The target is a HalOD1 output domain-containing protein from Saliphagus.

Target sequence: MEIGDAVSRTVADDETPTGVVVTAVACVTGSTVGEVSPLHHSVDPDSLDELFDPTRRGRRRGRVEFEHDGCEVSVRYDGDVTVAVAPCE

Starting minibinder sequence: SDEIEIRAKIVLRLPGKQKSKNANITFYEKDEAEPEELIEKIRKFMEKILEADPKAKEYENRLKIRIEVLQ

Co-folded model of the target and the binder:
């Protein structure tokens, strides 16, 4: 993985979307996880997780895009929860 | 169609400055009769983005949340 390359990762059952976002941002920026700013500086992690929780009719298709640490972050559900992170232009 | 599309966006625009805060949401709801719960969750999520940004307090009411419902 080189600095500046986009990263895309599926969120496993034992992971959270927010945890995967932090790791992906670290990869894109070439920093350690500890150097990534707390995600709550950009979005509320609990609210993000709530948007992707199942409903009584199943999990909704959708995506959320925001910026964190100079990166464009995308979280989406369309069969799997997927995180994509790329540097801002 | 069988789904309602709900889009939400935050845009900051200042006169004479090129500053933008972007957050975008698109969600689909299968039940056209009851989109209000999802709209409320989206609204609360977007409001918390505004609350998290220390500069948002400096901009007063210049940050806008826009929610569109498409059928």

Nothing here is measured in a lab: the structures are predicted, and each effect is judged from the computed interface.

Trial 1. The binder's helical K41 forms a salt bridge with target E50. What does K41R do?

Result: The modelled interface deteriorates. Arginine hydrogen-bonds to the backbone of target E50 and lies near target R60, so it probably trades an attraction for a repulsion.

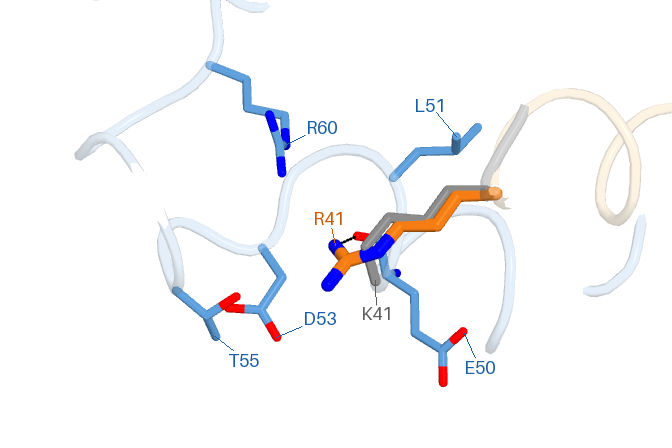
K41R near target E50 and R60, with the old side chain gray, the new one orange and target residues blue. In every panel, a dashed line is a polar contact in that particular model; only those that persist from model to model count as bonds in the text.

Trial 2. Binder E29 pairs with target R60, binder L38 rests against that same arginine, and binder K48 engages target D44 and S47. How do E29G, L38Y and K48H fare together?

Result: The combination is predicted to be deleterious. Y38 hydrogen-bonds to target R60, and H48 to the backbone of target H40 and D44, but these bonds apparently cannot replace two lost salt bridges.

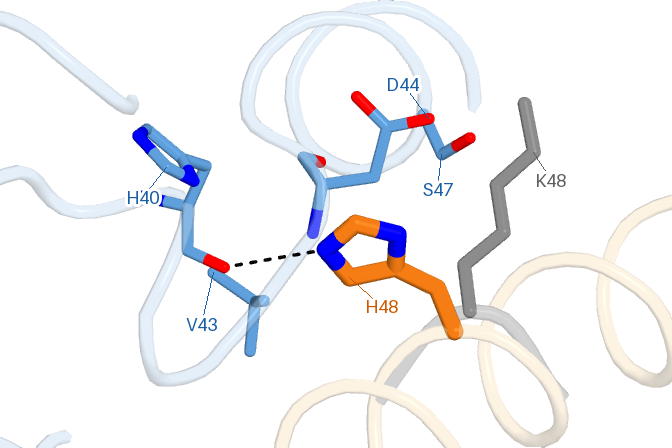
K48H beside target H40, V43, D44 and S47.

Trial 3. N22, in a binder loop, only grazes target E65, F66 and E67. Does N22L matter?

Result: The modelled interface improves, and this design becomes the parent for further edits. Leucine makes equally little contact, so the cause is unclear, though a new hydrogen bond from binder N24 to target E65 may contribute.

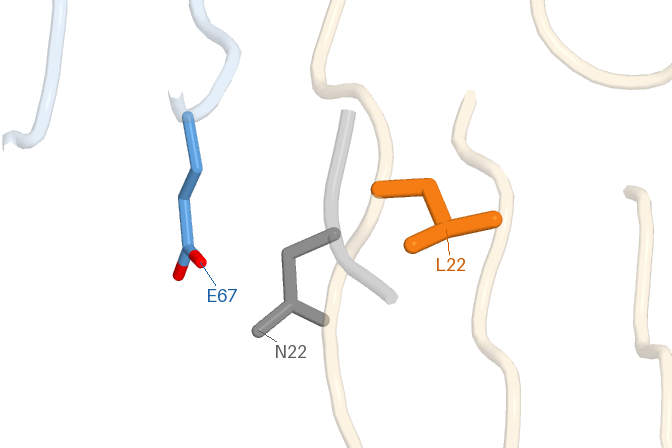
N22L near target E67.

Trial 4. T26 and Y28, on the binder's second strand, lie against target R63 and R61 respectively and share backbone hydrogen bonds with them. What follows from T26V and Y28V?

Result: The pair is predicted to stabilize the complex and is carried forward. Both valines keep those contacts, while binder E29 gains a salt bridge to target R56. Valine favors strand geometry, which may steady the pairing between the two proteins.

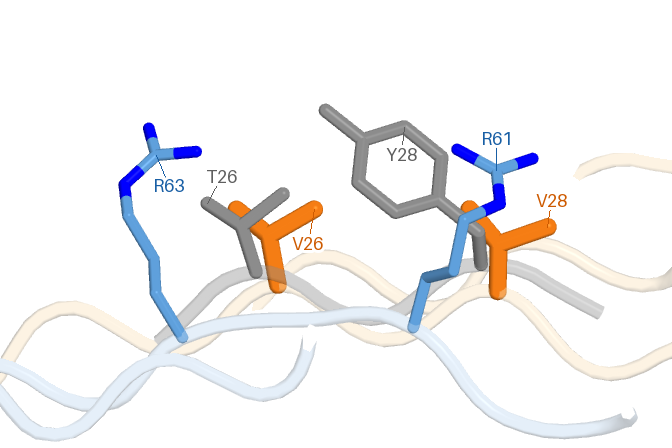
T26V and Y28V opposite target R63 and R61.

Trial 5. Farther along that strand, binder K30 bonds backbone to backbone with target R59. What is the effect of K30S?

Result: The edit is predicted to be deleterious. The backbone bond disappears, as do salt bridges from binder E29 and E32 to target R56. Even a backbone contact seems to depend on how the side chain positions the strand.

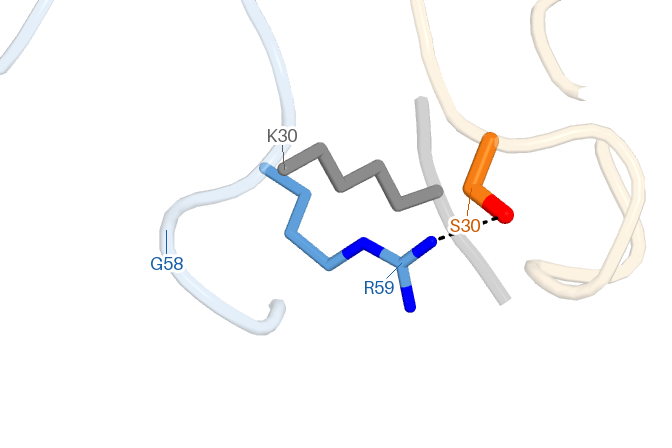
K30S beside target G58 and R59.

Trial 6. Binder E3 forms a salt bridge with target R61, binder A23 brushes target E65, and binder E29 pairs with target R56 and R60. What happens with E3L, A23T and E29N?

Result: The modelled interface deteriorates sharply. T23 remains marginal, the salt bridges of both acids vanish, and binder K30 loses its backbone bond. Removing negative charge opposite so many arginines is the likely cause, though no edit is isolated.

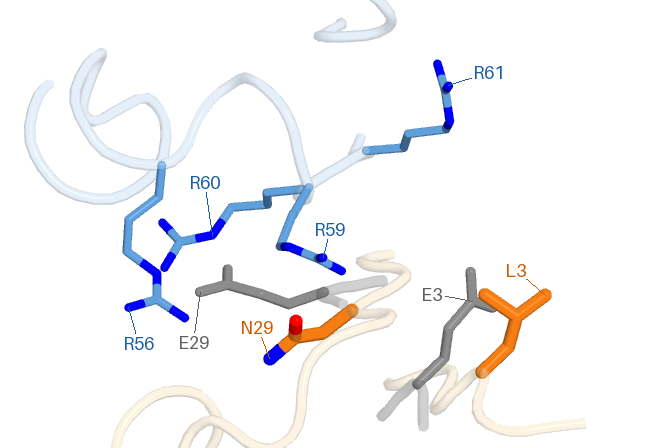
E29N and E3L with target R56, R59, R60 and R61.

Trial 7. The binder's loop residue D31 and helix residue A52 make only glancing contact, the first with target R59 and the second with target H40 and H41. How do D31N and A52K play out?

Result: They are predicted to destabilize the complex greatly. N31 has no lasting contact, and K52 settles against target H41. The contacts do not explain the drop, although a more positive binder may suit this arginine-rich site poorly.

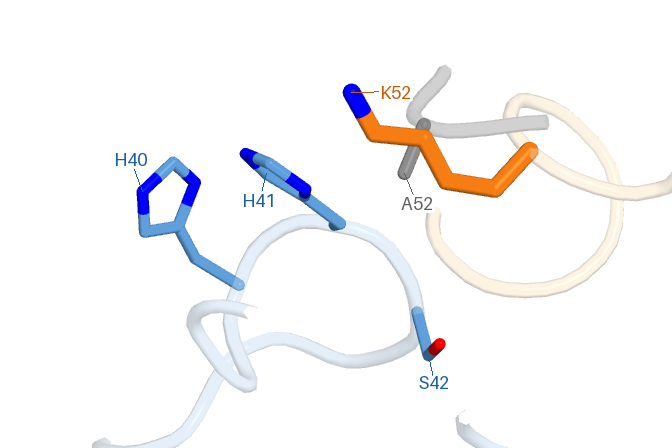
A52K near target H40, H41 and S42.

Trial 8. Binder A23 scarcely reaches target E65, whereas binder E29 bridges target R56 and R60. What comes of A23V with E29A?

Result: The pair is predicted to be strongly deleterious. V23 stays peripheral, A29 cannot form salt bridges, and binder F27 loses contact with target R60 and V64. Binder E32 picks up target R60, seemingly without making up for the missing glutamate.

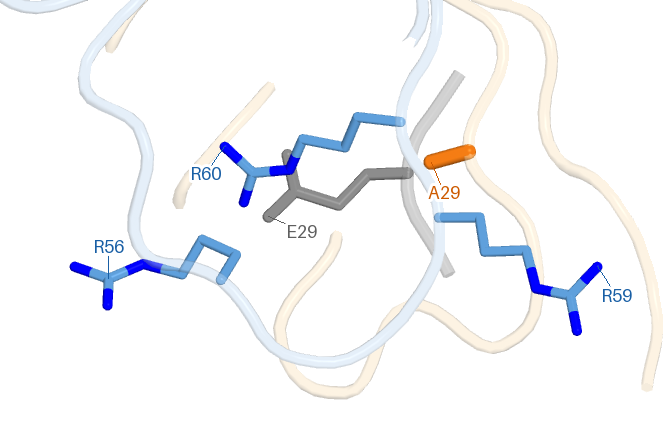
E29A with target R56, R59 and R60.

Trial 9. Binder K30 bonds to the backbone of target R59, binder K41 now sits near target R60, and binder I49 leans on target V43. What do K30R, K41R and I49N do?

Result: A large deterioration of the modelled interface follows. R41 and N49 find hydrogen bonds to the target's backbone, but R30 loses its own and approaches target R61. Both charge repulsion and a polar group against target V43 could be responsible.

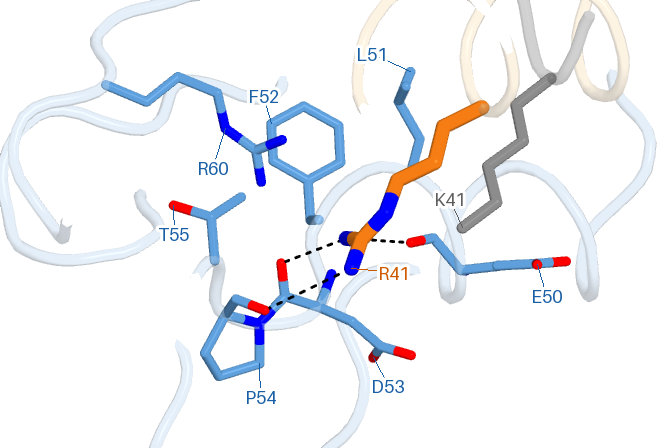
K41R among target E50, L51, D53 and R60.

Trial 10. Binder I25 contacts target V64 from the pairing strand, while binder loop residues A33 and D53 have no consistent partner. What about I25V, A33E and D53N?

Result: The set is predicted to be beneficial and gives the new parent. V25 still meets target V64, and E33 remains free. N53 hydrogen-bonds to the backbone of target S42, and binder K55 gains a salt bridge with target E67. These additions may explain the gain, but no single edit can be credited.

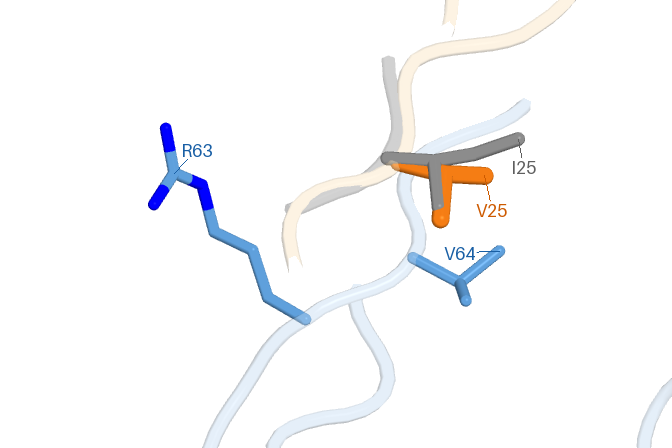
I25V beside target R63 and V64.

Trial 11. Binder V25 touches target V64, binder E29 pairs with target R56 and R60, and the binder's helical F45 nestles among target V43, S47, L48, L51 and V64. How does the complex respond to V25I, E29S and F45R?

Result: Severe destabilization is predicted. The binder cannot be placed reliably, so its contacts are unknown. Pushing a charge into a largely hydrophobic patch is a plausible cause, as is removing the glutamate.

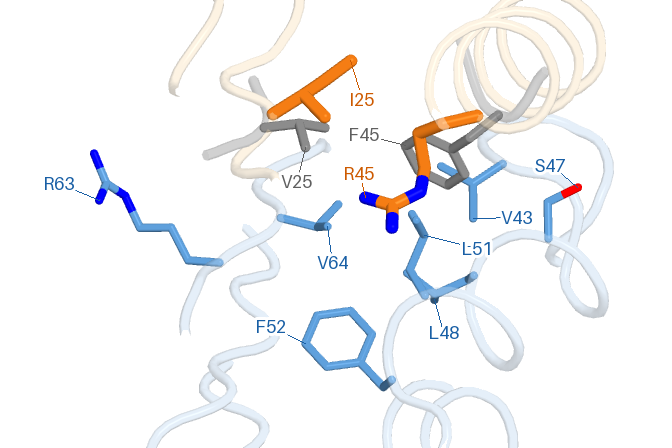
F45R and V25I laid onto the parent's pose, with target V43, L48, L51 and V64.

Trial 12. In the parent, K48 of the binder's helix rests against target D44. What does K48R change?

Result: The edit is predicted to be neutral, and the parent stays. Arginine adds a salt bridge to target D44 and a hydrogen bond to target S47. Such bonds may only repay the cost of shedding water and fixing a flexible side chain.

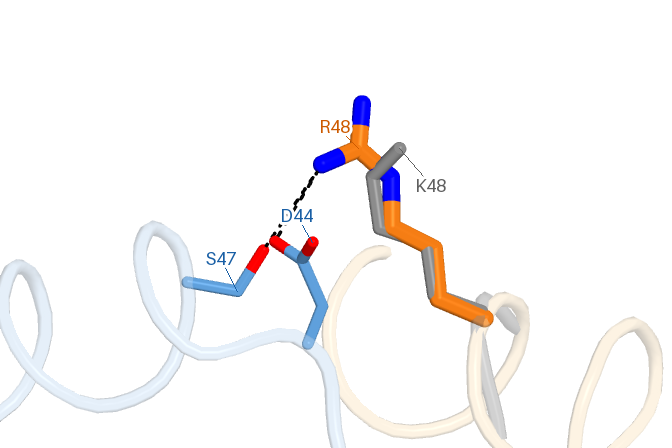
K48R with target D44 and S47.

Trial 13. Binder E29 holds target R56 and R60, and binder I49 covers target V43. Where do E29A and I49S lead?

Result: The modelled interface deteriorates markedly. A29 gives up both salt bridges, while S49 still touches target V43 and bonds to the backbone of target D44. Either lost charge or reduced hydrophobic bulk could account for it.

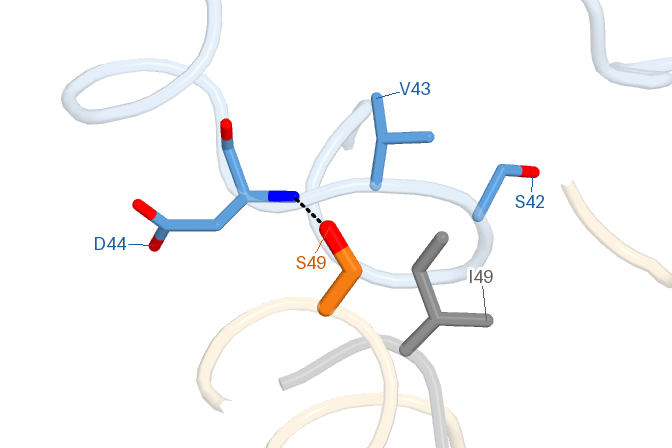
I49S near target S42, V43 and D44.

Trial 14. What if I49S is made alone, replacing the binder's isoleucine against target V43?

Result: By itself it is predicted to be strongly deleterious. Serine again bonds to the backbone of target D44, and the links from binder N53 and K55 to target S42 and E67 are lost. The position seems to need a sizeable nonpolar side chain, which also fits the asparagine in trial 9.

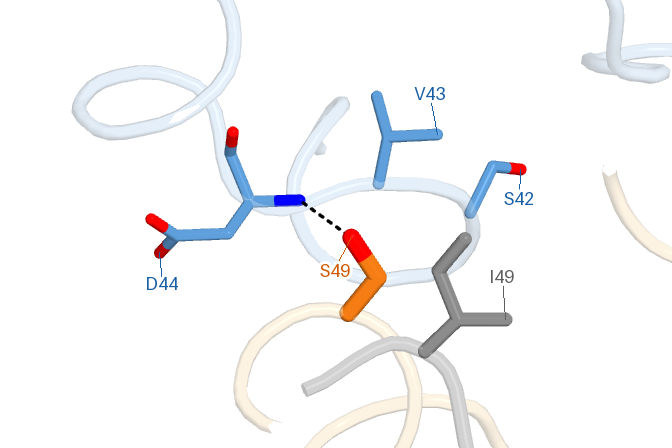
I49S with target S42, V43 and D44.

Trial 15. Binder V25 and F45 both touch target V64, and the phenylalanine also spans target V43, S47, L48 and L51. How do V25T and F45L compare with the parent?

Result: They are predicted to destabilize the complex substantially. T25 keeps its contact, but L45 no longer reaches target V43 or L48. Leucine may be too small for the patch, and threonine's hydroxyl may add a penalty.

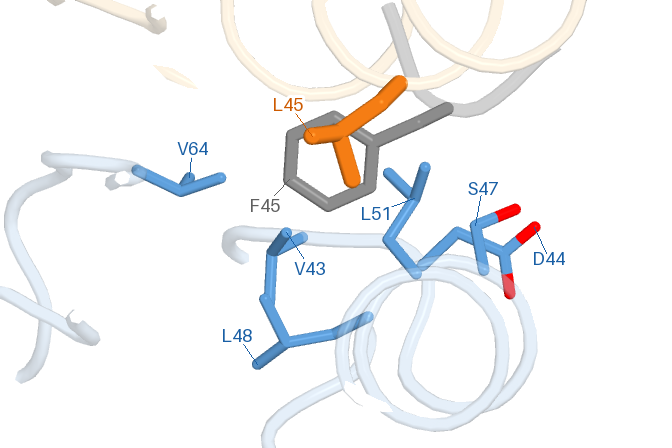
F45L among target V43, S47, L48, L51 and V64.

Trial 16. Binder V26 pairs with target R63, binder E29 with target R56 and R60, and binder F45 fills the hydrophobic patch. What happens under V26F, E29L and F45S?

Result: The modelled interface deteriorates greatly. F26 preserves the strand pairing, L29 touches target R60 without a salt bridge, and S45 only skims target D44 and S47. The vacated patch and missing charge probably both count.

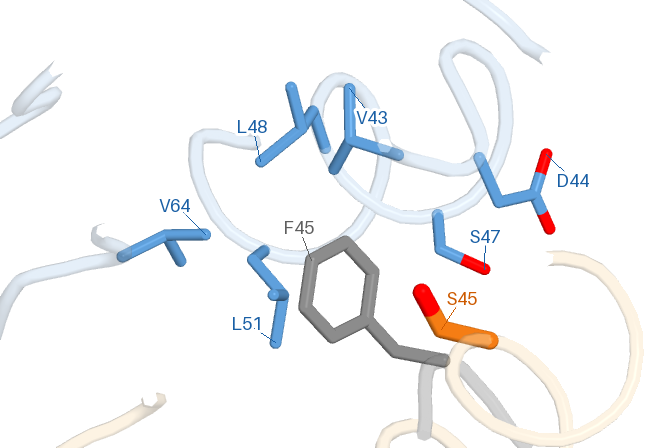
F45S with target V43, D44, S47, L48, L51 and V64.

Trial 17. Binder E3 pairs with target R61, binder K41 lies against target E50 and near target R60, and binder I42 hardly reaches target L51. What do E3D, K41R and I42F bring?

Result: The predicted effect is strongly deleterious. F42 gains contact with target L51, but the shorter D3 loses its salt bridge, and R41 sits close to target R56 and R60. Repulsion would fit all the K41R variants, although only trial 1 isolates that edit.

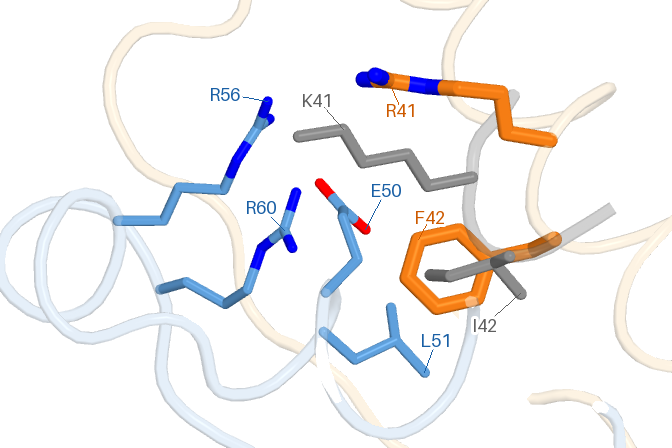
K41R and I42F near target E50, L51, R56 and R60.

The best design comes from trial 10. It carries N22L, I25V, T26V, Y28V, A33E and D53N, and its modelled interface is far better than that of the start.

Final sequence: SDEIEIRAKIVLRLPGKQKSKLANVVFVEKDEEEPEELIEKIRKFMEKILEANPKAKEYENRLKIRIEVLQ

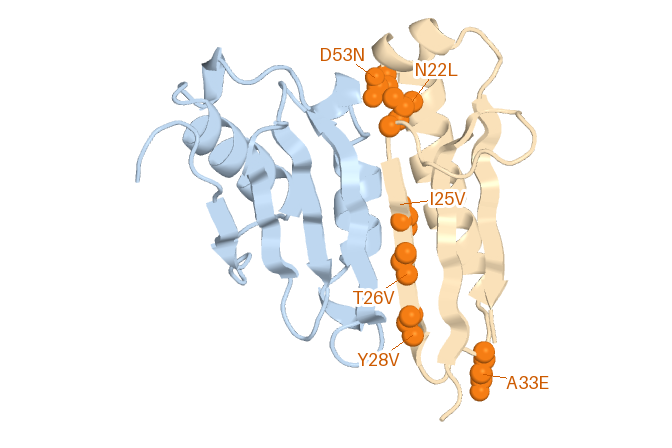
The final complex, with the target pale blue, the binder pale orange and side chains that differ from the start as orange spheres.

The predictions favor a binder strand whose positions 24, 26, 28 and 30 pair with the backbone of target E65, R63, R61 and R59. Valines suit binder positions 26 and 28, and lysine fares better than serine at 30. The target's hydrophobic patch appears to want substantial nonpolar partners: binder F27 over target L51, F52 and V64, binder F45 spanning target V43, L48, L51 and V64, and binder I49 against target V43.

Around this core, the predictions favor glutamates at binder positions 3, 29 and 32, facing target R61, R60 and R56, though the evidence comes from contacts and combined edits. At the edge they favor leucine at binder position 22, and a design in which binder N53 and K55 reach target S42 and E67. They disfavor arginine at binder position 41, removing acids near the target's arginines, and smaller or polar residues at binder positions 45 and 49, even when an edit adds a hydrogen bond.